# Nanobody mutations against a Nitrospirota HD-GYP domain-containing protein

Target, an HD-GYP domain-containing protein from unclassified Nitrospirota (possibly a single domain): MDGSIGHGKVVALLSFAVATMLGMSESDKRELLLASFLADIGKQIVPYHLLNRKGRLATGEFETVKKHALESAKILRTMGYDSEALTETVLHSHESYDGSGYPDGLAGEKIPIGARILVVMDAYDALTSWRPYREPWERHAAFDEIRRGAAKGMYDPKVVQALGSLLT

Starting nanobody, numbered sequentially along the chain: QVKLQQSGGGLVQPGGSLRLSCAASESIFRIGAMGWYRQAPGNQRELVATISIRDGTLYADSVKGRFTISRDNAKNTVYLQMNNLEPGDTAVYYCNLKRRLSEIGSFEYWGQGTQVTVSS

This is the structural model for those sequences.
Amino acid sequence: MDGSIGHGKVVALLSFAVATMLGMSESDKRELLLASFLADIGKQIVPYHLLNRKGRLATGEFETVKKHALESAKILRTMGYDSEALTETVLHSHESYDGSGYPDGLAGEKIPIGARILVVMDAYDALTSWRPYREPWERHAAFDEIRRGAAKGMYDPKVVQALGSLLT
Amino acid sequence: QVKLQQSGGGLVQPGGSLRLSCAASESIFRIGAMGWYRQAPGNQRELVATISIRDGTLYADSVKGRFTISRDNAKNTVYLQMNNLEPGDTAVYYCNLKRRLSEIGSFEYWGQGTQVTVSS
């Protein structure tokens, strides 16, 4: 059974619906969808061994890994995708709501709303997507895992609440 | 190996105050976010407050205006000032130090836990 047919469209529609519930403008919602496809483009510039290295990174190596978020935003501007909403969303797409992410360690609502949505929707997508050696999670099981993550501070609880209302 | 040593806590009347402290054994706290979590009997551990490496703070809604997180970088210590305590604040409080990067370079450490009891 092909578990991925139509799945990307469902996740995109849910992301758009979550963004609507949170009051984003139509142009910002379009930028959010673009960001979802263009995130992490800058990882192609950071040496592969640093992105996949096992073990604890030295401070200088950590700073190099953080630069991939900056390079993703720079690459988008070079390609003509220079909207501030898009580039800020991509730049901060690795921040964690509790401030433990990167590049700037932003916490809470200082993280752009598009980035807060993408973090949740990427987690939902990862859990519900077909993977080799694993069946996709059922929607309510995936949501329960995301809700546990919100309780730990990983996700914006308003985004998680909006997603939950769409899945009920 | 990083050690997070907690102190403070105890028994207090409603409306009272307590200050929790958490000292890290080395300065890696400057490369991660620190926070306080709590767990009441029968409940899951929940976020109370965090402070990022750039001093951005986040509070659970249930403690906003009553609790203040702060840190002293010279002492590798994070504090939680808890004012106007309520019986619902009764829990074991855990200090946390973490950084989320990729699967590589991420870490998470917990303190031993400190009981806070607010009894009427």

No binder here was made or tested; all structures and binding effects are computed predictions.

## 1. T50V, L58Y

T50V with L58Y produced much weaker predicted binding. In the starting nanobody's CDR2, T50 had packed against target D98 and hydrogen-bonded to its backbone, while L58 lay against target Y97. The variant could not be placed reliably. Valine lacks threonine's hydroxyl and tyrosine is bulkier than leucine, so either could have been responsible.

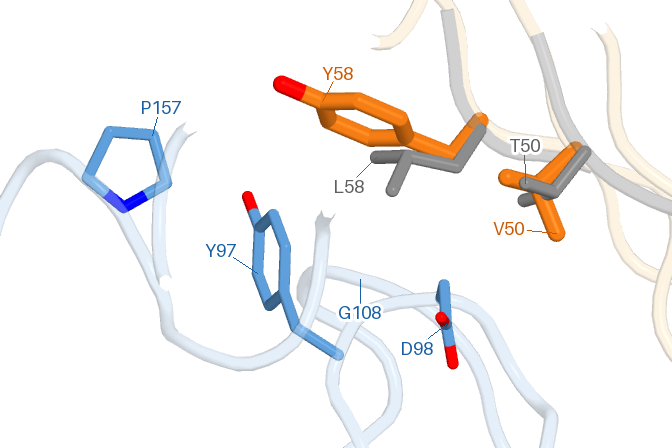
L58Y and T50V overlaid on the earlier pose near target Y97 and D98, with old side chains gray, new ones orange and target residues blue. Here and below, any dashes link polar atoms that lie close in one sampled model; a bond that most other predictions lack is treated as absent in the text.

## 2. L58F

L58F alone gave a far worse predicted binder. Leucine's contact with target Y97 gave way to an uncertain pose. Both aromatic replacements had now fared badly, suggesting too little room for a ring. The starting sequence remained the working design.

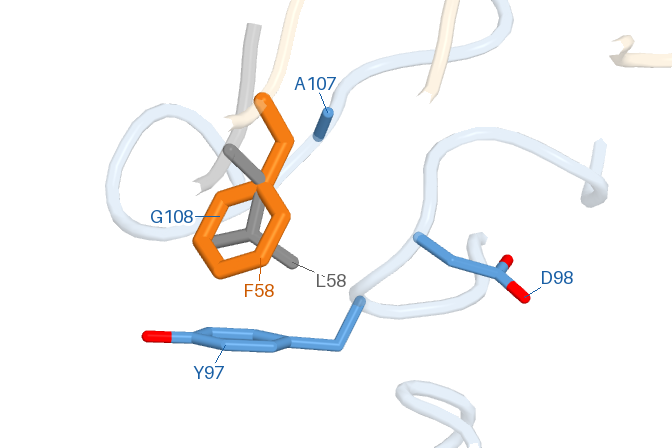
L58F with target Y97, D98, A107 and G108.

## 3. E103P

The computed binding call for E103P was a large improvement. This CDR3 glutamate had made no stable contact. Proline packed against target helix residues D122 and A123, and its backbone hydrogen-bonded to target Y155.

The pose shifted: binder R100 gained contacts with target H94 and the E95 backbone, and binder I104 reached target A123, while binder L101 left target F62 and Y102. Proline may have stiffened the loop while removing a negative charge unsuited to target D122. This became the working design.

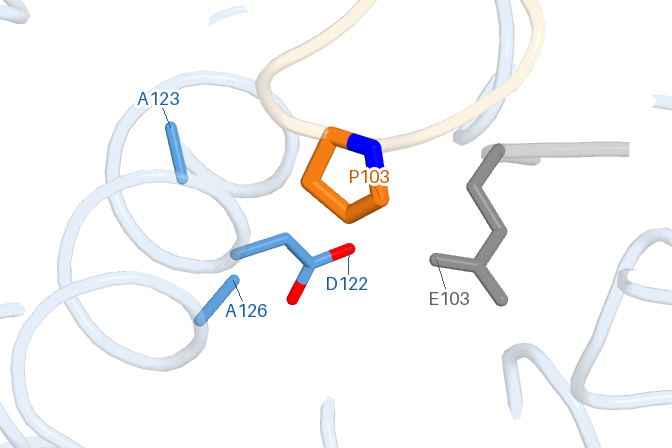
E103P, with the old binder overlaid on the new pose, near target D122, A123 and A126.

## 4. R54I, R99Y, P103V, F107L

The modelled interaction suffered badly with R54I, R99Y, P103V and F107L. Binder R54 had formed a salt bridge with target D104, while binder R99, P103 and F107 had touched target F62, D122 and G55, respectively. No dependable pose emerged, and the effect of losing the charges could not be separated from that of losing the proline or the phenylalanine.

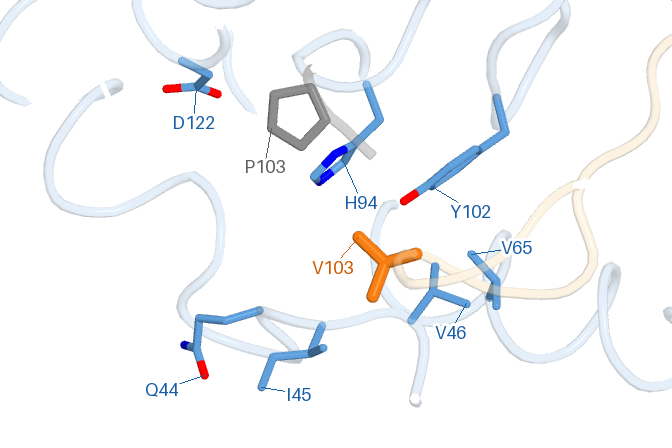
P103V overlaid on the earlier pose near target H94, Y102 and D122.

## 5. S52D

The predicted effect of S52D on affinity was strongly detrimental. This CDR2 serine had nestled against target G99 and G105, hydrogen-bonding to the G105 backbone. With aspartate, the pose became uncertain. Glycines allow close approach to the main chain, which probably suited a small hydroxyl better than a larger carboxylate.

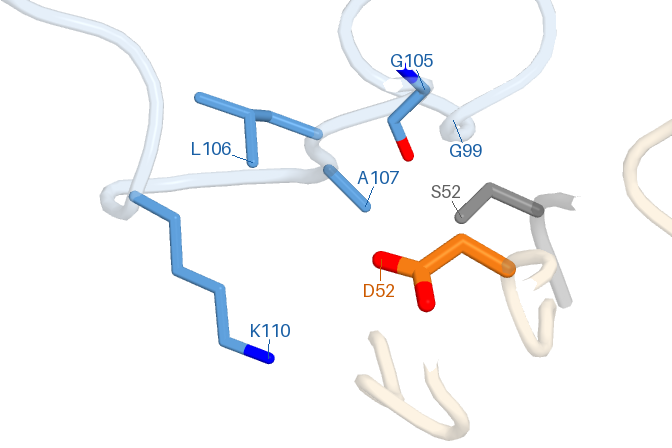
S52D with target G99, G105, L106 and A107.

## 6. T57N

T57N yielded much weaker computed binding. The CDR2 threonine had only grazed target A107, and asparagine made no lasting contact. Packing also disappeared between binder S52 and target G105, binder R100 and target S96, and binder P103 and target A123. The effect may have been indirect, since the local contact did not explain its size.

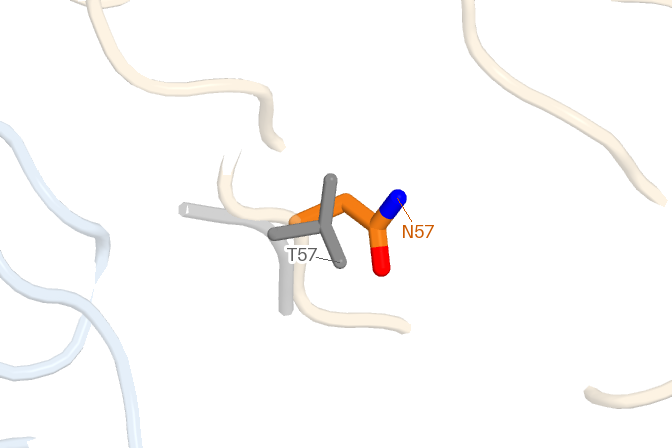
T57N, with no target residue close enough to draw.

## 7. S52L

S52L made a far worse binder in the model. Leucine could not reproduce serine's hydrogen bond to target G105, and no reliable pose was found. With charged and nonpolar replacements both faring poorly, size or the missing hydroxyl seemed the likely cause.

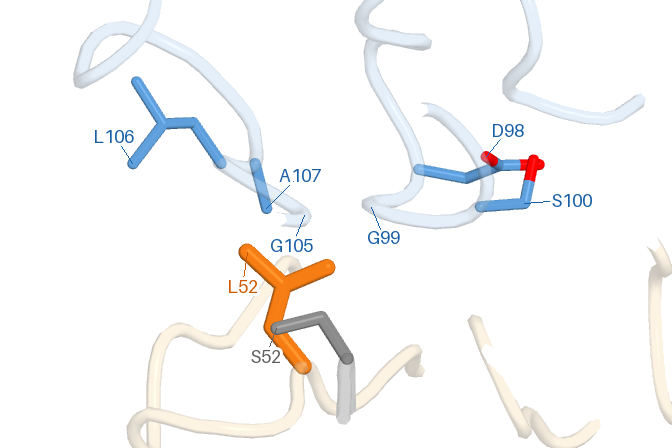
S52L overlaid on the earlier pose near target G99, S100 and G105.

## 8. I31N, T50K, S52D, I53T

For I31N, T50K, S52D and I53T, the predicted call was greatly weakened binding. Binder I31 and I53 had made no persistent contacts, whereas T50 and S52 had hydrogen-bonded to the backbones of target D98 and G105. The variant lacked a credible pose. S52D had been damaging alone, so little could be learned about the others.

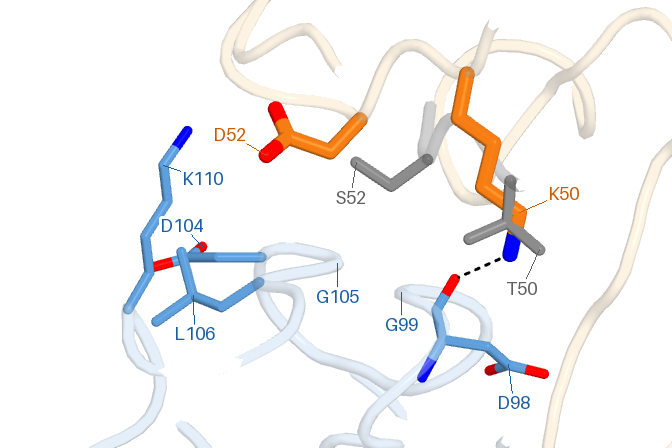
S52D and T50K with target D98, G99, D104 and G105.

## 9. R54K, G56A, L58I, Y109H

The predicted interaction was essentially unaffected by R54K, G56A, L58I and Y109H. Lysine preserved the salt bridge to target D104. Alanine packed against target A107, which glycine had only brushed, and isoleucine added A107 to leucine's contacts with target Y97 and D98.

Histidine lost tyrosine's hydrogen bond to the target G55 backbone, and binder R100 lost its bond to target E95. Gains and losses may have cancelled. The working design still carried only E103P.

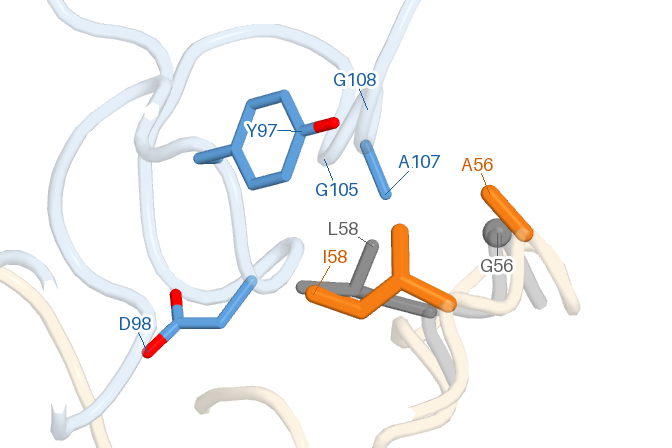
L58I and G56A with target Y97, D98 and A107.

## 10. K98R, R100K

The expected effect of K98R and R100K on affinity was beneficial. In CDR3, R98 retained lysine's salt bridge to target D98 and packing on target S100, adding contact with target M154 and a hydrogen bond to the target K152 backbone. Binder K100 kept arginine's contacts with target H94, E95, S96 and S100 and added G101, although binder P103 left target A123.

Arginine's broader hydrogen-bonding group plausibly helped position 98 span two target loops, but neither mutation was tried alone. Both entered the working design.

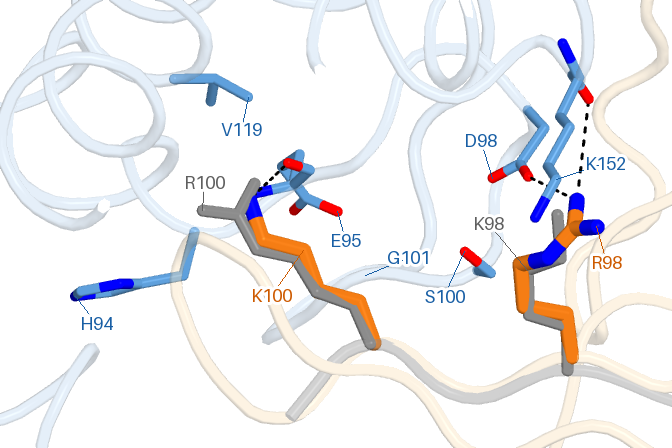
R100K and K98R with target H94, E95, D98, S100 and K152.

## 11. S52F, R54Y, I104L, F107K

S52F, R54Y, I104L and F107K led to much weaker predicted binding, with no trustworthy pose. The CDR2 mutations removed the hydroxyl bonded to target G105 and the charge paired with target D104. In CDR3, I104 had packed against target A123 and L127, and F107 against target L57. Another large side chain at binder position 52 was a plausible cause, though not an isolated one.

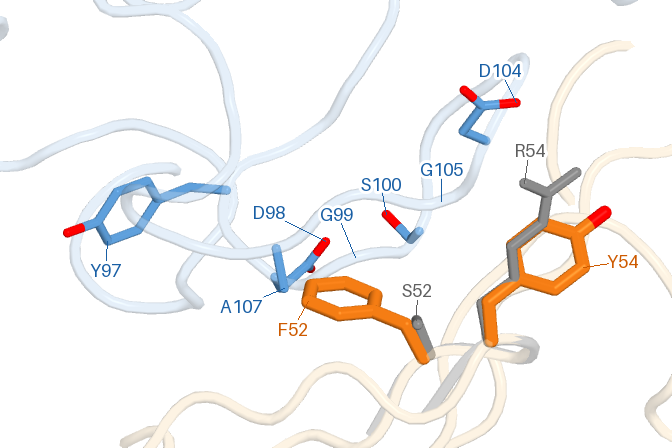
R54Y and S52F overlaid on the earlier pose near target G99, D104 and G105.

## 12. S52D, R99H, K100Y, Y109S

S52D, R99H, K100Y and Y109S gave a far worse computed binder. Binder R99 had contacted target F62 and the G101 backbone, K100 had reached target H94 and E95, and Y109 had skimmed target G55. The pose became unreliable, but S52D, already harmful alone, obscured any effect of the CDR3 mutations.

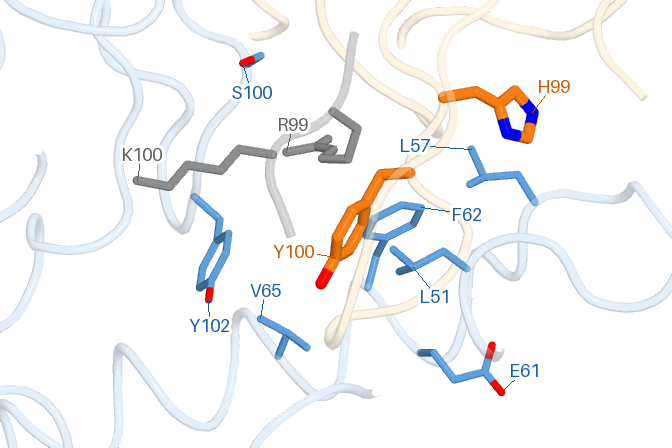
K100Y and R99H overlaid on the earlier pose near target F62, S100 and Y102.

## 13. E108M

The call for E108M was weakened predicted binding relative to the working design. This CDR3 glutamate had formed a salt bridge with target K152, while neutral methionine found no steady partner. Binder R98 also lost target M154, and binder F107 lost target L57. The charge pair may have helped hold the loop in place.

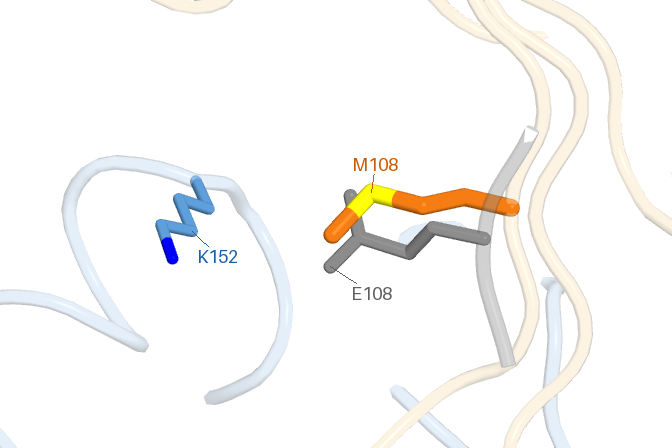
E108M with target K152.

## 14. R54L

The modelled interaction suffered with R54L. Leucine still packed against target D104 but could not form the salt bridge, and binder R98 lost contact with target M154. Since lysine had been tolerated in variant 9, positive charge appeared to matter more than arginine's particular shape.

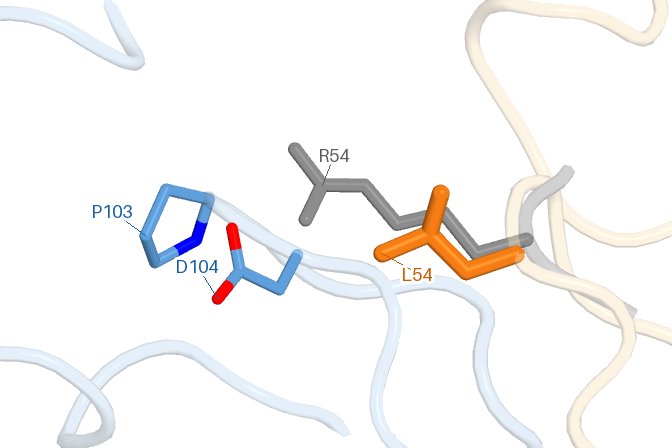
R54L with target P103 and D104.

## 15. A33E, R98Y, R99N, F107H

A33E, R98Y, R99N and F107H were strongly detrimental to predicted affinity. Binder A33, in CDR1, had sat against target S100; binder R98, R99 and F107 had engaged target D98, F62 and L57, respectively. No convincing pose remained. Removing the salt bridge while adding an acid near target D98 was plausibly unfavorable, though individual effects were unresolved.

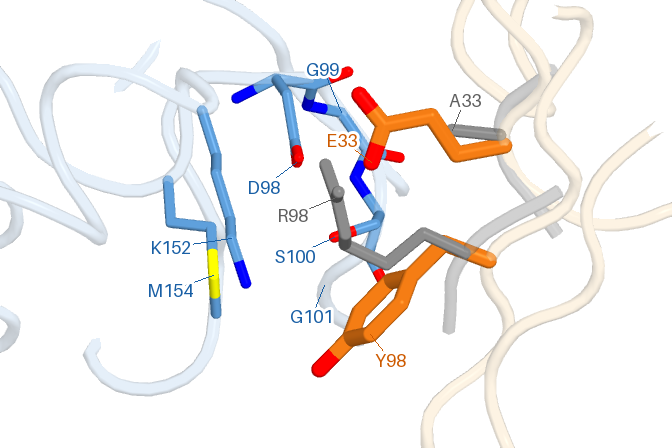
R98Y and A33E overlaid on the earlier pose near target D98, S100 and K152.

## 16. R54K, G56S, G105D, Y109R

R54K, G56S, G105D and Y109R produced tighter predicted binding. Lysine maintained the salt bridge to target D104. Where glycine had merely grazed target A107, serine hydrogen-bonded to its backbone and packed against target L106. Neither binder position 105 nor 109 made stable contact, and packing was lost between binder L58, R98 and F107 and target D98, M154 and L57, respectively.

The serine offered the most visible explanation, but was never isolated. All four mutations joined the working design.

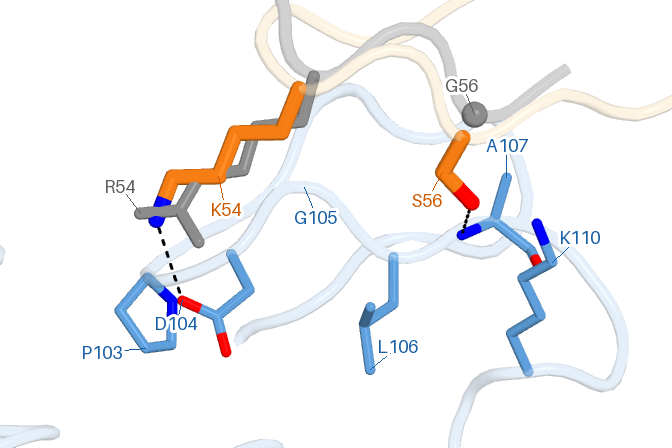
R54K and G56S with target D104, L106 and A107.

## 17. A33L, S106D

A33L with S106D made a far worse predicted binder, without a reliable pose. Binder A33 had packed against target S100, and binder S106 had lightly touched target M154. Both variants that enlarged position 33 fared badly, hinting at crowding, but each carried other mutations.

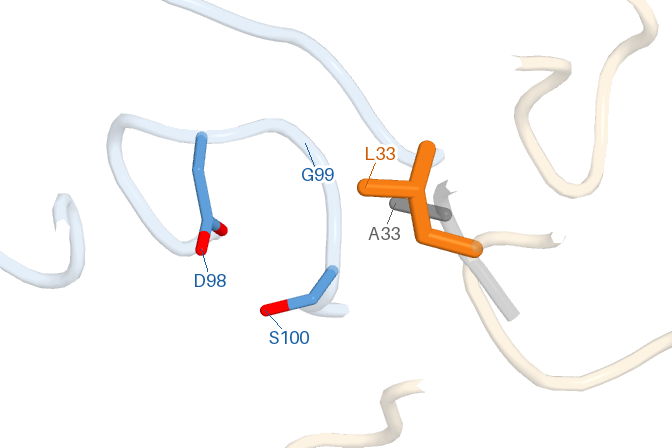
A33L with target D98, G99 and S100.

## 18. R109Y

The computed call for the reversion R109Y was essentially unchanged binding. Neither side chain held a target contact, suggesting that this position had contributed little to variant 16. The working design kept arginine.

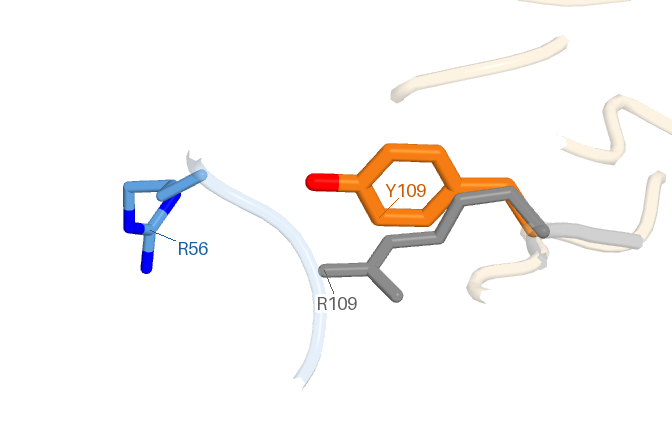
R109Y with target R56.

## The final design and what the target favors

Variant 16 was the best overall, carrying R54K, G56S, K98R, R100K, E103P, G105D and Y109R. It had a confidently modelled interface and far better predicted binding than the start.

Final sequence: QVKLQQSGGGLVQPGGSLRLSCAASESIFRIGAMGWYRQAPGNQRELVATISIKDSTLYADSVKGRFTISRDNAKNTVYLQMNNLEPGDTAVYYCNLRRKLSPIDSFERWGQGTQVTVSS

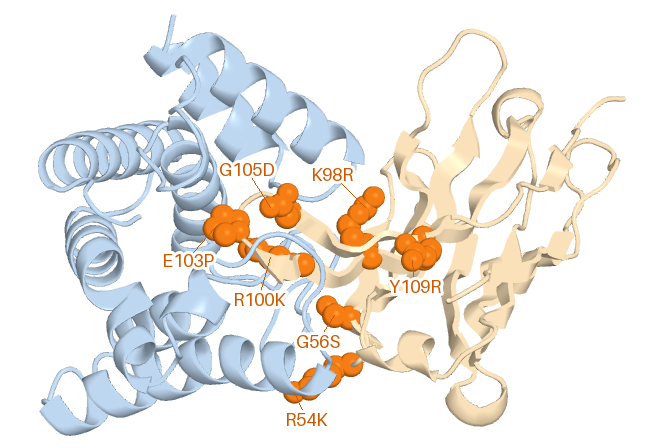
The final complex, target pale blue and binder pale orange, with side chains that differ from the start as orange spheres.

The predictions favored a binder that followed the target's H94–A107 loop with backbone hydrogen bonds and matched its acids with positive charge. That meant lysine or arginine at binder 54 for target D104, and arginine at 98 for target D98, paired with lysine at 100 against target H94 and E95. Small hydroxyl residues at binder 50, 52 and 56 met the target backbone, with the evidence strongest for S52.

Proline at binder 103, against target D122, gave the clearest predicted gain, with binder I104 alongside on target A123 and L127. Framework Y37 contacted target K152, and the models favored keeping glutamate at binder 108, which had paired with that lysine.

The predictions disfavored larger residues at binder 52, aromatic rings in place of an aliphatic side chain at 58, asparagine at 57, and neutral replacements at 54 or 108. More tentatively, they favored keeping position 33 small.